# Nanobody variants against an L,D-transpeptidase domain

A cysteine, the hallmark of L,D-transpeptidases, sat among loops and aromatic-rich strands at the chosen site on this L,D-TPase catalytic domain-containing protein.

Target sequence: MYIVKKEFVNQEKNYLLKLNRTAHKLEIYQKADNSVLNEHYSIRPDFDSSGYMMYEKLKSVDCIFGGEKSPTPMGIFKVEKKSAEEYISGYYPKRGKVKFFGYLVIFEDYFIHSDLYDAEVTRETMQDHDTISKDDTFTSGCIRITQSELKWLVENIEPGTTVIM

Starting nanobody: QVQLVESGGGLVQPGGSLRLSCAASGFTFRYYRMTWVRQAPGKGPEWIAVIYLWGSTDRTDSTKGRFTISRDNAKNTLYLQMTSLKPEDTALYYCAKIEYHGTPMDASYRGPGTQVTVSS

Backbone model:
Amino acid sequence: MYIVKKEFVNQEKNYLLKLNRTAHKLEIYQKADNSVLNEHYSIRPDFDSSGYMMYEKLKSVDCIFGGEKSPTPMGIFKVEKKSAEEYISGYYPKRGKVKFFGYLVIFEDYFIHSDLYDAEVTRETMQDHDTISKDDTFTSGCIRITQSELKWLVENIEPGTTVIM
Amino acid sequence: QVQLVESGGGLVQPGGSLRLSCAASGFTFRYYRMTWVRQAPGKGPEWIAVIYLWGSTDRTDSTKGRFTISRDNAKNTLYLQMTSLKPEDTALYYCAKIEYHGTPMDASYRGPGTQVTVSS
């Protein structure tokens, strides 16, 4: 159960994303229904929920995120846009151009996306590569998850969805 | 939209010093790695140095010990302090925002540059 002030979330969206930095998990929450709210009130009858939203954890997915030199920003954001398209980045040292398939834009250039693929990888070959990262333990700020979990996010998470990082 | 504007270039004699500035807007400056790149006539772009969010740096061997990159996050400004300038340092110098996956060579996130000319 996650309880948060209404002013910090987009109440029009069913989902909320939360980065759990200690657990290295991206947590996916959905609005709690009335039965869960009523159970909460019966245990804590003096709790004033009028200014709060309540969420249930739908799932947690393994992730990596920004390291100490280039941390993932802390704060409350809303998904700006999403895409199922490939993204081609600039050159990485020793690796050249890289790409990934699908992403959510959280804040400016900070995305949730998959592992980085070499330029030769296609949609047909990427589906056999379901890792968070082959060689990295942290990123330069983006949140990386597996390709299969990213597919779910792109299909289900709408622009305007709250992201707590 | 990202805007980067360099200043501080000019004509200087060998052995001289210059301080370049890069004013940034259109993005949250403190959240991005920043870099200086130069391009001499007839050459490809050459990476000089990168500065991380909390101030650590990496730099190329050719300017090591002579050039120092720094940033002021409160003023959204990137600096390059150049000393012991040589004629081979003559180039267009530009700053760039490093996107999450990009390199300093990606022109989409750089300024127009400031000319540095080192000549007797």
């Amino acid at each position: 159960m996650y309880i948060v002030k209404k002013e910090f979330v987009n109440q029009e969206k069913n989902y909320l994303l939360k980065l759990n930095r200690t657990a290295h998990k991206l947590e996916i929450y959905q609005k709690a229904d009335n039965s869960v709210l009523n159970e909460h009130y019966s245990i804590r009858p003096d709790f004033d929920s009028s200014g709060y939203m309540m969420y249930e954890k739908l799932k947690s997915v393994d992730c990596i995120f920004g390291g100490e030199k280039s941390p993932t920003p802390m704060g409350i954001f809303k998904v700006e846009k999403k895409s199922a398209e490939e993204y081609i980045s600039g050159y990485y040292p020793k690796r050249g151009k890289v790409k990934f398939f699908g992403y959510l834009v959280i804040f400016e250039d900070y995305f949730i996306h998959s592992d980085l693929y070499d330029a030769e990888v296609t949609r047909e070959t990427m589906q056999d590569h379901d890792t968070i990262s082959k060689d990295d333990t942290f990123t330069s700020g983006c949140i990386r998850i597996t390709q299969s979990e990213l597919k779910w996010l792109v299909e289900n998470i709408e622009p305007g969805t709250t992201v707590i990082m | 939209q990202v805007q980067l504007v360099e200043s501080g270039g000019g004509l200087v004699q060998p052995g001289g010093s210059l301080r370049l500035s890069c004013a940034a807007s259109g993005f949250t400056f403190r959240y991005y790695r920043m870099t200086w790149v130069r391009q001499a006539p007839g050459k490809g772009p050459e990476w000089i140095a990168v500065i991380y969010l909390w101030g650590s740096t990496d730099r190329t061997d050719s300017t090591k010990g002579r050039f120092t990159i720094s940033r002021d996050n409160a003023k959204n400004t990137l600096y390059l302090q150049m000393t012991s300038l040589k004629p081979e340092d003559t180039a267009l110098y530009y700053c760039a925002k490093i996107e999450y996956h990009g390199t300093p060579m990606d022109a989409s996130y750089r300024g127009p540059g400031t000319q540095v000319t080192v000549s007797s």

All structures and outcomes here were computed, not measured. Residues are numbered sequentially along each chain, without an antibody numbering scheme. The starting nanobody served as the current lead until a mutant outranked it.

## 1. H101T

Binder His101, in CDR3, lay against target Ser89, Phe100 and His113, hydrogen-bonding to His113 and, through its backbone, to Ser89. The mutant was predicted to bind more weakly. It had no reliable pose, perhaps because threonine could not reach as far as the imidazole ring.

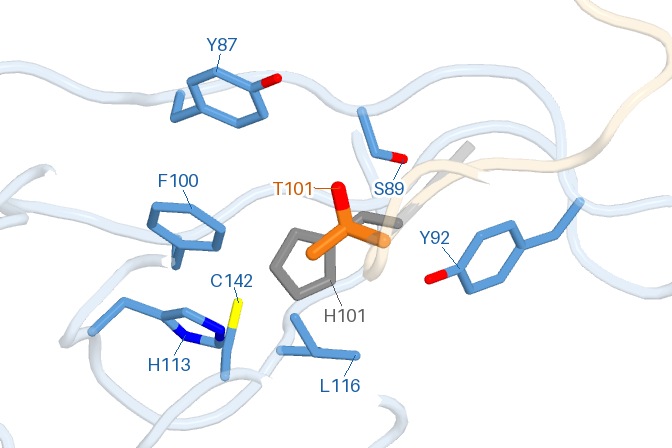
H101T near target Ser89, Phe100 and His113, with the old side chain gray, the new one orange and target residues blue. These views use one predicted model apiece and draw its polar contacts as dashes; the discussion ignores those that don't recur across predictions.

## 2. T103I

Binder Thr103, also in CDR3, touched target Tyr91 and Tyr92 and hydrogen-bonded to the Tyr91 backbone. By the model, isoleucine made binding less likely. Its placement was uncertain, but losing the hydroxyl plausibly cost that bond.

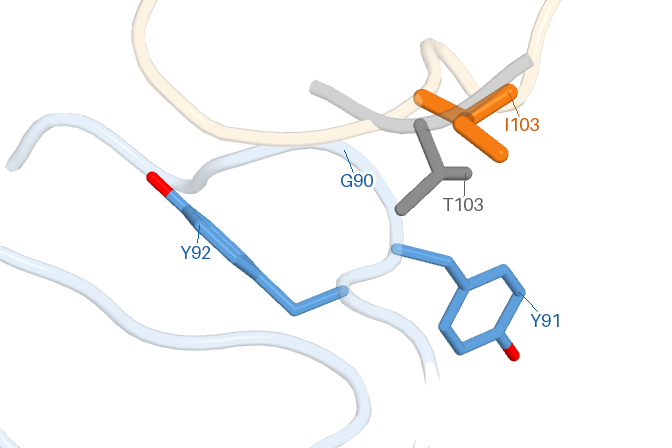
T103I beside target Gly90, Tyr91 and Tyr92.

## 3. G102K

The binder's CDR3 Gly102 only grazed target Gly90 and Tyr91. Predicted binding became far weaker, and no dependable complex emerged. The loop may have needed glycine's small size or backbone freedom beside this strand.

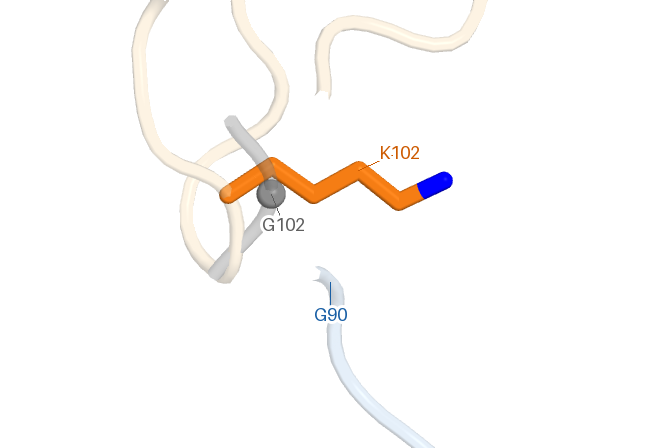
G102K next to target Gly90.

## 4. Y32N+Y52D+Y100R

These replacements removed a tyrosine from each CDR. Binder Tyr32 had contacted target Glu108, Asp109 and Tyr110, and binder Tyr52 had met target Lys69. Binder Tyr100 had covered target His113 and Thr139 through Cys142, with hydrogen bonds to Tyr92, Thr139 and Arg144.

The mutant was less likely to bind, by the model, and could not be placed reliably. Lost aromatic packing may have contributed, though no single replacement could be blamed.

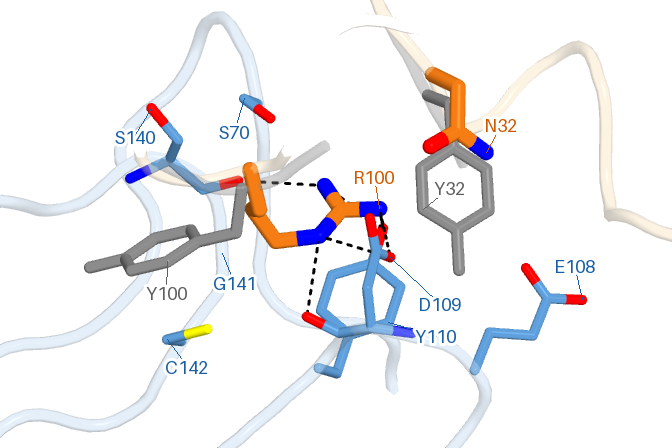
Y100R and Y32N among target Glu108, Asp109, Tyr110 and Cys142.

## 5. F27K+Y31V+L53M

In the binder's CDR1, Phe27 skimmed target Glu108, while Tyr31 nestled against target Pro73, Phe107 and Tyr110. In CDR2, Leu53 met target Ser70 and Pro71. This combination was predicted to bind far more weakly. Its geometry was unresolved, and loss of the binder's Tyr31 ring from a nonpolar patch was only one possible cause.

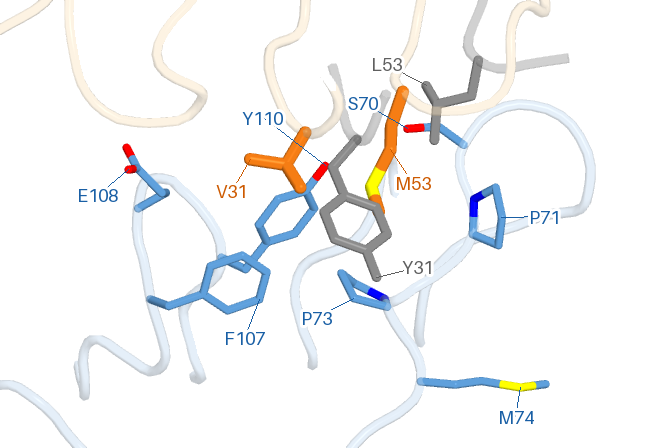
Y31V and L53M with target Pro71, Pro73, Phe107 and Tyr110.

## 6. K97L

Binder Lys97, at the base of CDR3, formed a salt bridge with target Asp109. The model rated the leucine mutant less likely to bind and gave no firm pose. Removing a positive charge near an acidic target loop was a plausible cost.

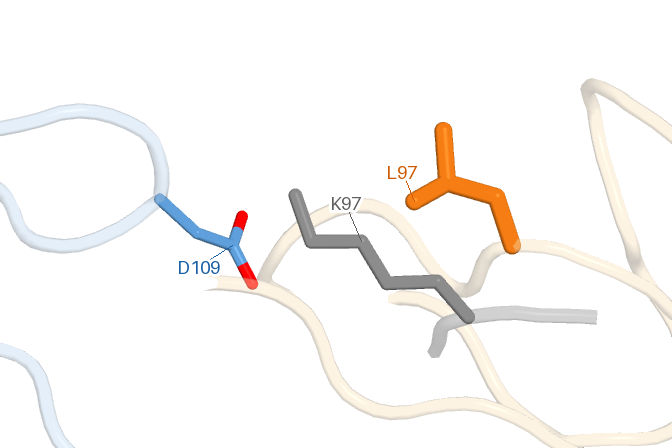
K97L beside target Asp109.

## 7. H101Q

Glutamine replaced the binder histidine that touched target Ser89, Phe100 and His113. Binding was predicted to be weaker, with no trustworthy arrangement of the chains. Together with the threonine mutant, this suggested that polarity alone could not stand in for histidine's ring.

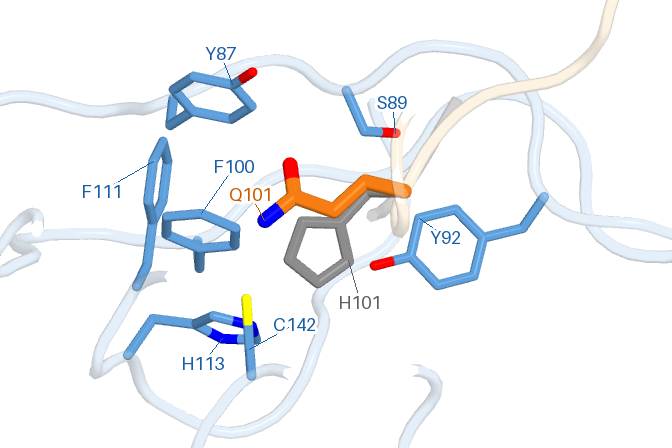
H101Q among target Ser89, Phe100, Phe111 and His113.

## 8. E99P+Y100V+M105E

In CDR3, binder Glu99 sat against the similarly charged target Asp109. Binder Tyr100 covered target His113 and the Cys142 loop, whereas binder Met105 had no lasting partner. The mutant was predicted to bind more tightly and became the current lead.

Binder Pro99 just brushed target Asp109, Val100 met target Asp109, Tyr110 and Gly141, and Glu105 reached target Tyr91. Binder His101 traded target His113 for Phe111, and binder Trp54 lost its hydrogen bond to the target's Glu68 backbone. Relief of charge repulsion may have helped, but the replacements were not tested separately.

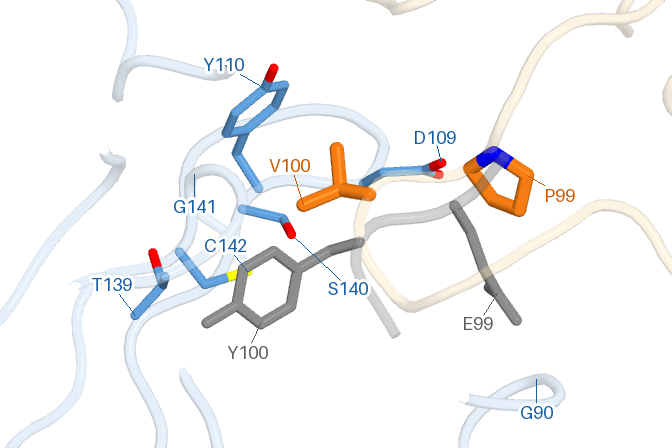
Y100V and E99P near target Asp109, Tyr110 and Gly141.

## 9. Y31N+Y52R

Binder Tyr31 rested on target Pro73, Phe107 and Tyr110, and binder Tyr52 on target Lys69. With both replaced, the nanobody was far less likely to bind, by the model. No clear pose remained. Lost ring packing, an arginine facing a lysine, or both could have been responsible.

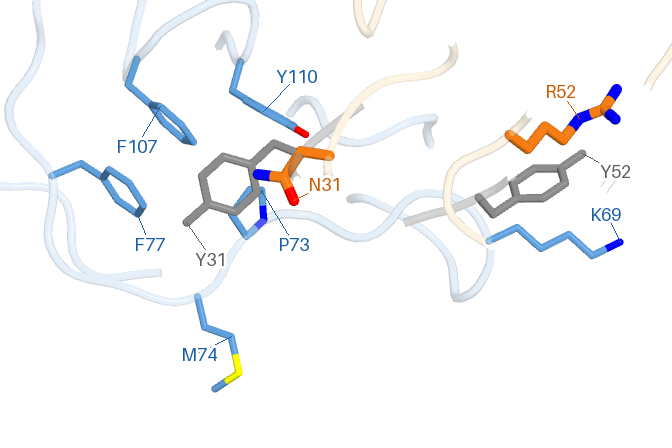
Y31N+Y52R with target Lys69, Pro73, Phe107 and Tyr110.

## 10. Y32T

Binder Tyr32 lay along target Glu108, Asp109 and Tyr110, hydrogen-bonding to Glu108 and the Asp109 backbone. Predicted binding was essentially unchanged, so the current lead kept tyrosine.

Thr32 made no persistent contact, and binder Lys97 lost its salt bridge to target Asp109. However, binder Tyr31 gained a hydrogen bond to the target's Met74 backbone, while binder Val100 bonded through its backbone to target Asp109 and touched Ser140. These gains may have offset the losses.

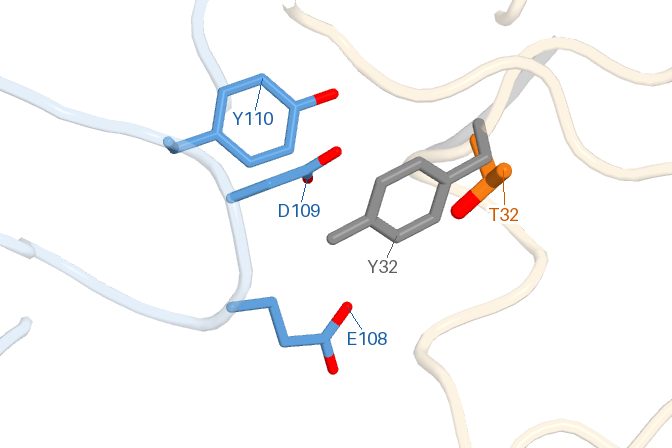
Y32T alongside target Glu108, Asp109 and Tyr110.

## 11. Y52D+H101Y

Binder Tyr52 touched target Lys69. Binder His101 now sat among target Tyr87, Ser89, Phe100, Phe111 and Cys142, hydrogen-bonded to the Asp109 backbone. The model judged this mutant far less likely to bind and could not position it securely. Tyrosine may have overfilled the histidine's pocket, although Y52D could also have contributed.

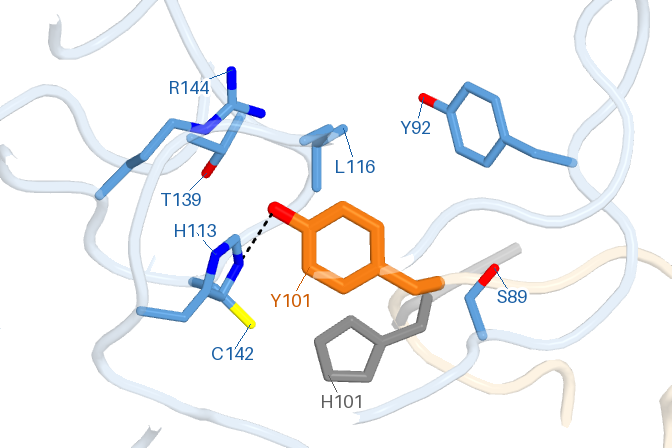
H101Y near target Ser89, Tyr92, His113 and Cys142.

## 12. V100W

Binder Val100 fitted against target Asp109, Tyr110 and Gly141. The tryptophan mutant was predicted to bind far more weakly, and its contacts were indeterminate. Although tyrosine had fitted in the starting loop, the larger indole probably lacked room in this one.

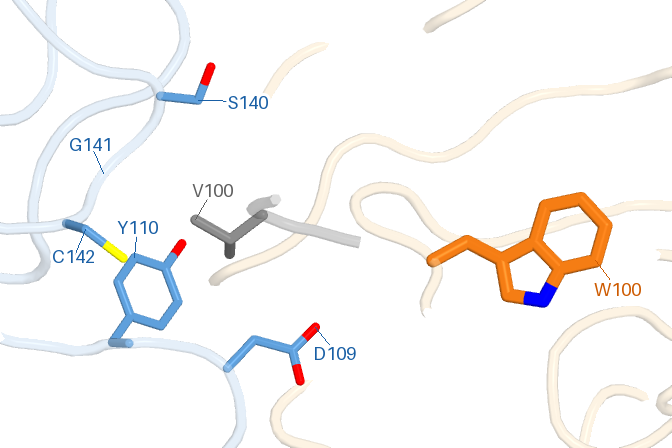
V100W laid onto the earlier design's pose, beside target Asp109, Tyr110 and Gly141.

## 13. V100P

Proline replaced the same binder valine next to target Asp109, Tyr110 and Gly141. Tighter predicted binding made this mutant the current lead. Pro100 kept those partners and added target Cys142, while binder Pro99 and His101 settled against target Asp109. Consecutive prolines may have held CDR3 in a shape that suited the site.

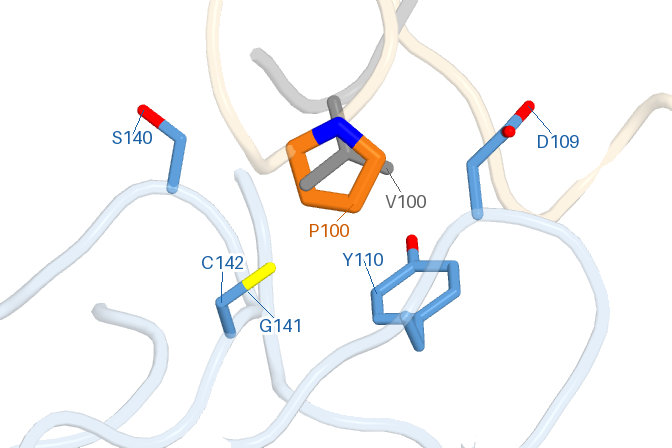
V100P with target Asp109, Tyr110, Gly141 and Cys142.

## 14. L53W+W54N

In CDR2, binder Leu53 contacted target Ser70 and Pro71, while binder Trp54 only skirted target Glu68, Lys69 and Pro71. The mutant was more likely to bind, by the model, and both replacements were carried forward.

Trp53 leaned on target Lys69 and Pro71 and hydrogen-bonded to the Glu68 backbone, while Asn54 made only glancing contact. Binder His101 also gained a hydrogen bond to target Asp109. The broad indole may have covered this target loop better from position 53, though neither replacement was isolated.

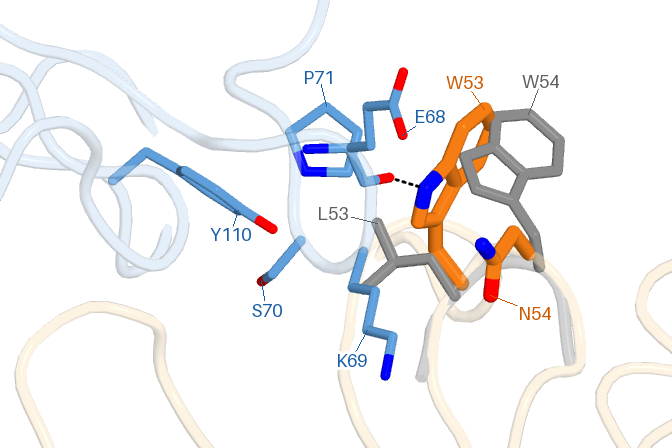
L53W+W54N by target Glu68, Lys69 and Pro71.

## 15. A107P

Binder Ala107, in CDR3, had no regular contact with the target. The proline mutant was predicted to bind more tightly and took over as the current lead.

Pro107 likewise stayed clear, so its own contacts explained nothing. Elsewhere, binder Thr103 gained a backbone-to-backbone hydrogen bond with target Ser89, and binder Glu105 lay against target Tyr91 while losing a salt bridge to the target's Lys97. Proline may have acted indirectly by stiffening the loop.

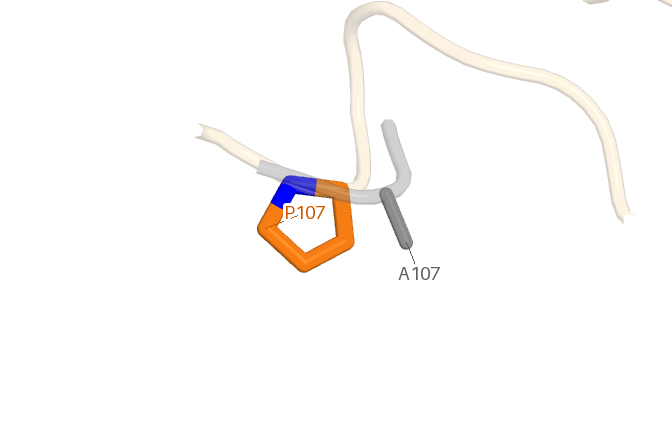
A107P, with no target residue close enough to be drawn.

## What the predictions favored

The best design overall carried L53W+W54N+E99P+Y100P+M105E+A107P. It had a confidently modelled interface and was predicted to bind far more tightly than the start.

Final nanobody: QVQLVESGGGLVQPGGSLRLSCAASGFTFRYYRMTWVRQAPGKGPEWIAVIYWNGSTDRTDSTKGRFTISRDNAKNTLYLQMTSLKPEDTALYYCAKIPPHGTPEDPSYRGPGTQVTVSS

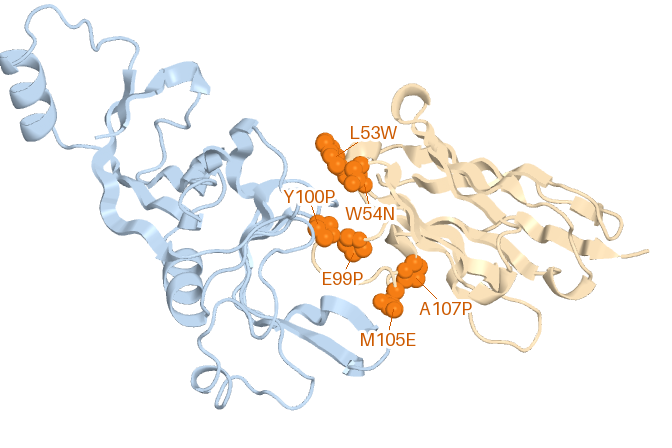
The final complex, with the target pale blue, the binder pale orange and side chains that differ from the start as orange spheres.

In CDR1, the predictions favored an aromatic at binder position 31 against target Pro73, Phe107 and Tyr110, with binder Thr28 bonding to target Glu108. In CDR2, they favored aromatics at 52 and 53 over target Lys69 and Pro71. The aromatic preferences rested on combined replacements, and Thr28 was never varied. Binder Tyr32, despite its contacts, could give way to threonine.

In CDR3, the predictions favored histidine at 101 among target Tyr87, Phe100 and Phe111, then glycine and threonine along the target strand from Ser89 to Tyr92. Near target Asp109, they favored lysine at binder position 97 and compact, uncharged prolines at 99 and 100, with another proline away from the interface at 107. They argued against tryptophan at 100, replacing His101, a long side chain at 102, a nonpolar one at 103 and, more tentatively, an acid facing target Asp109.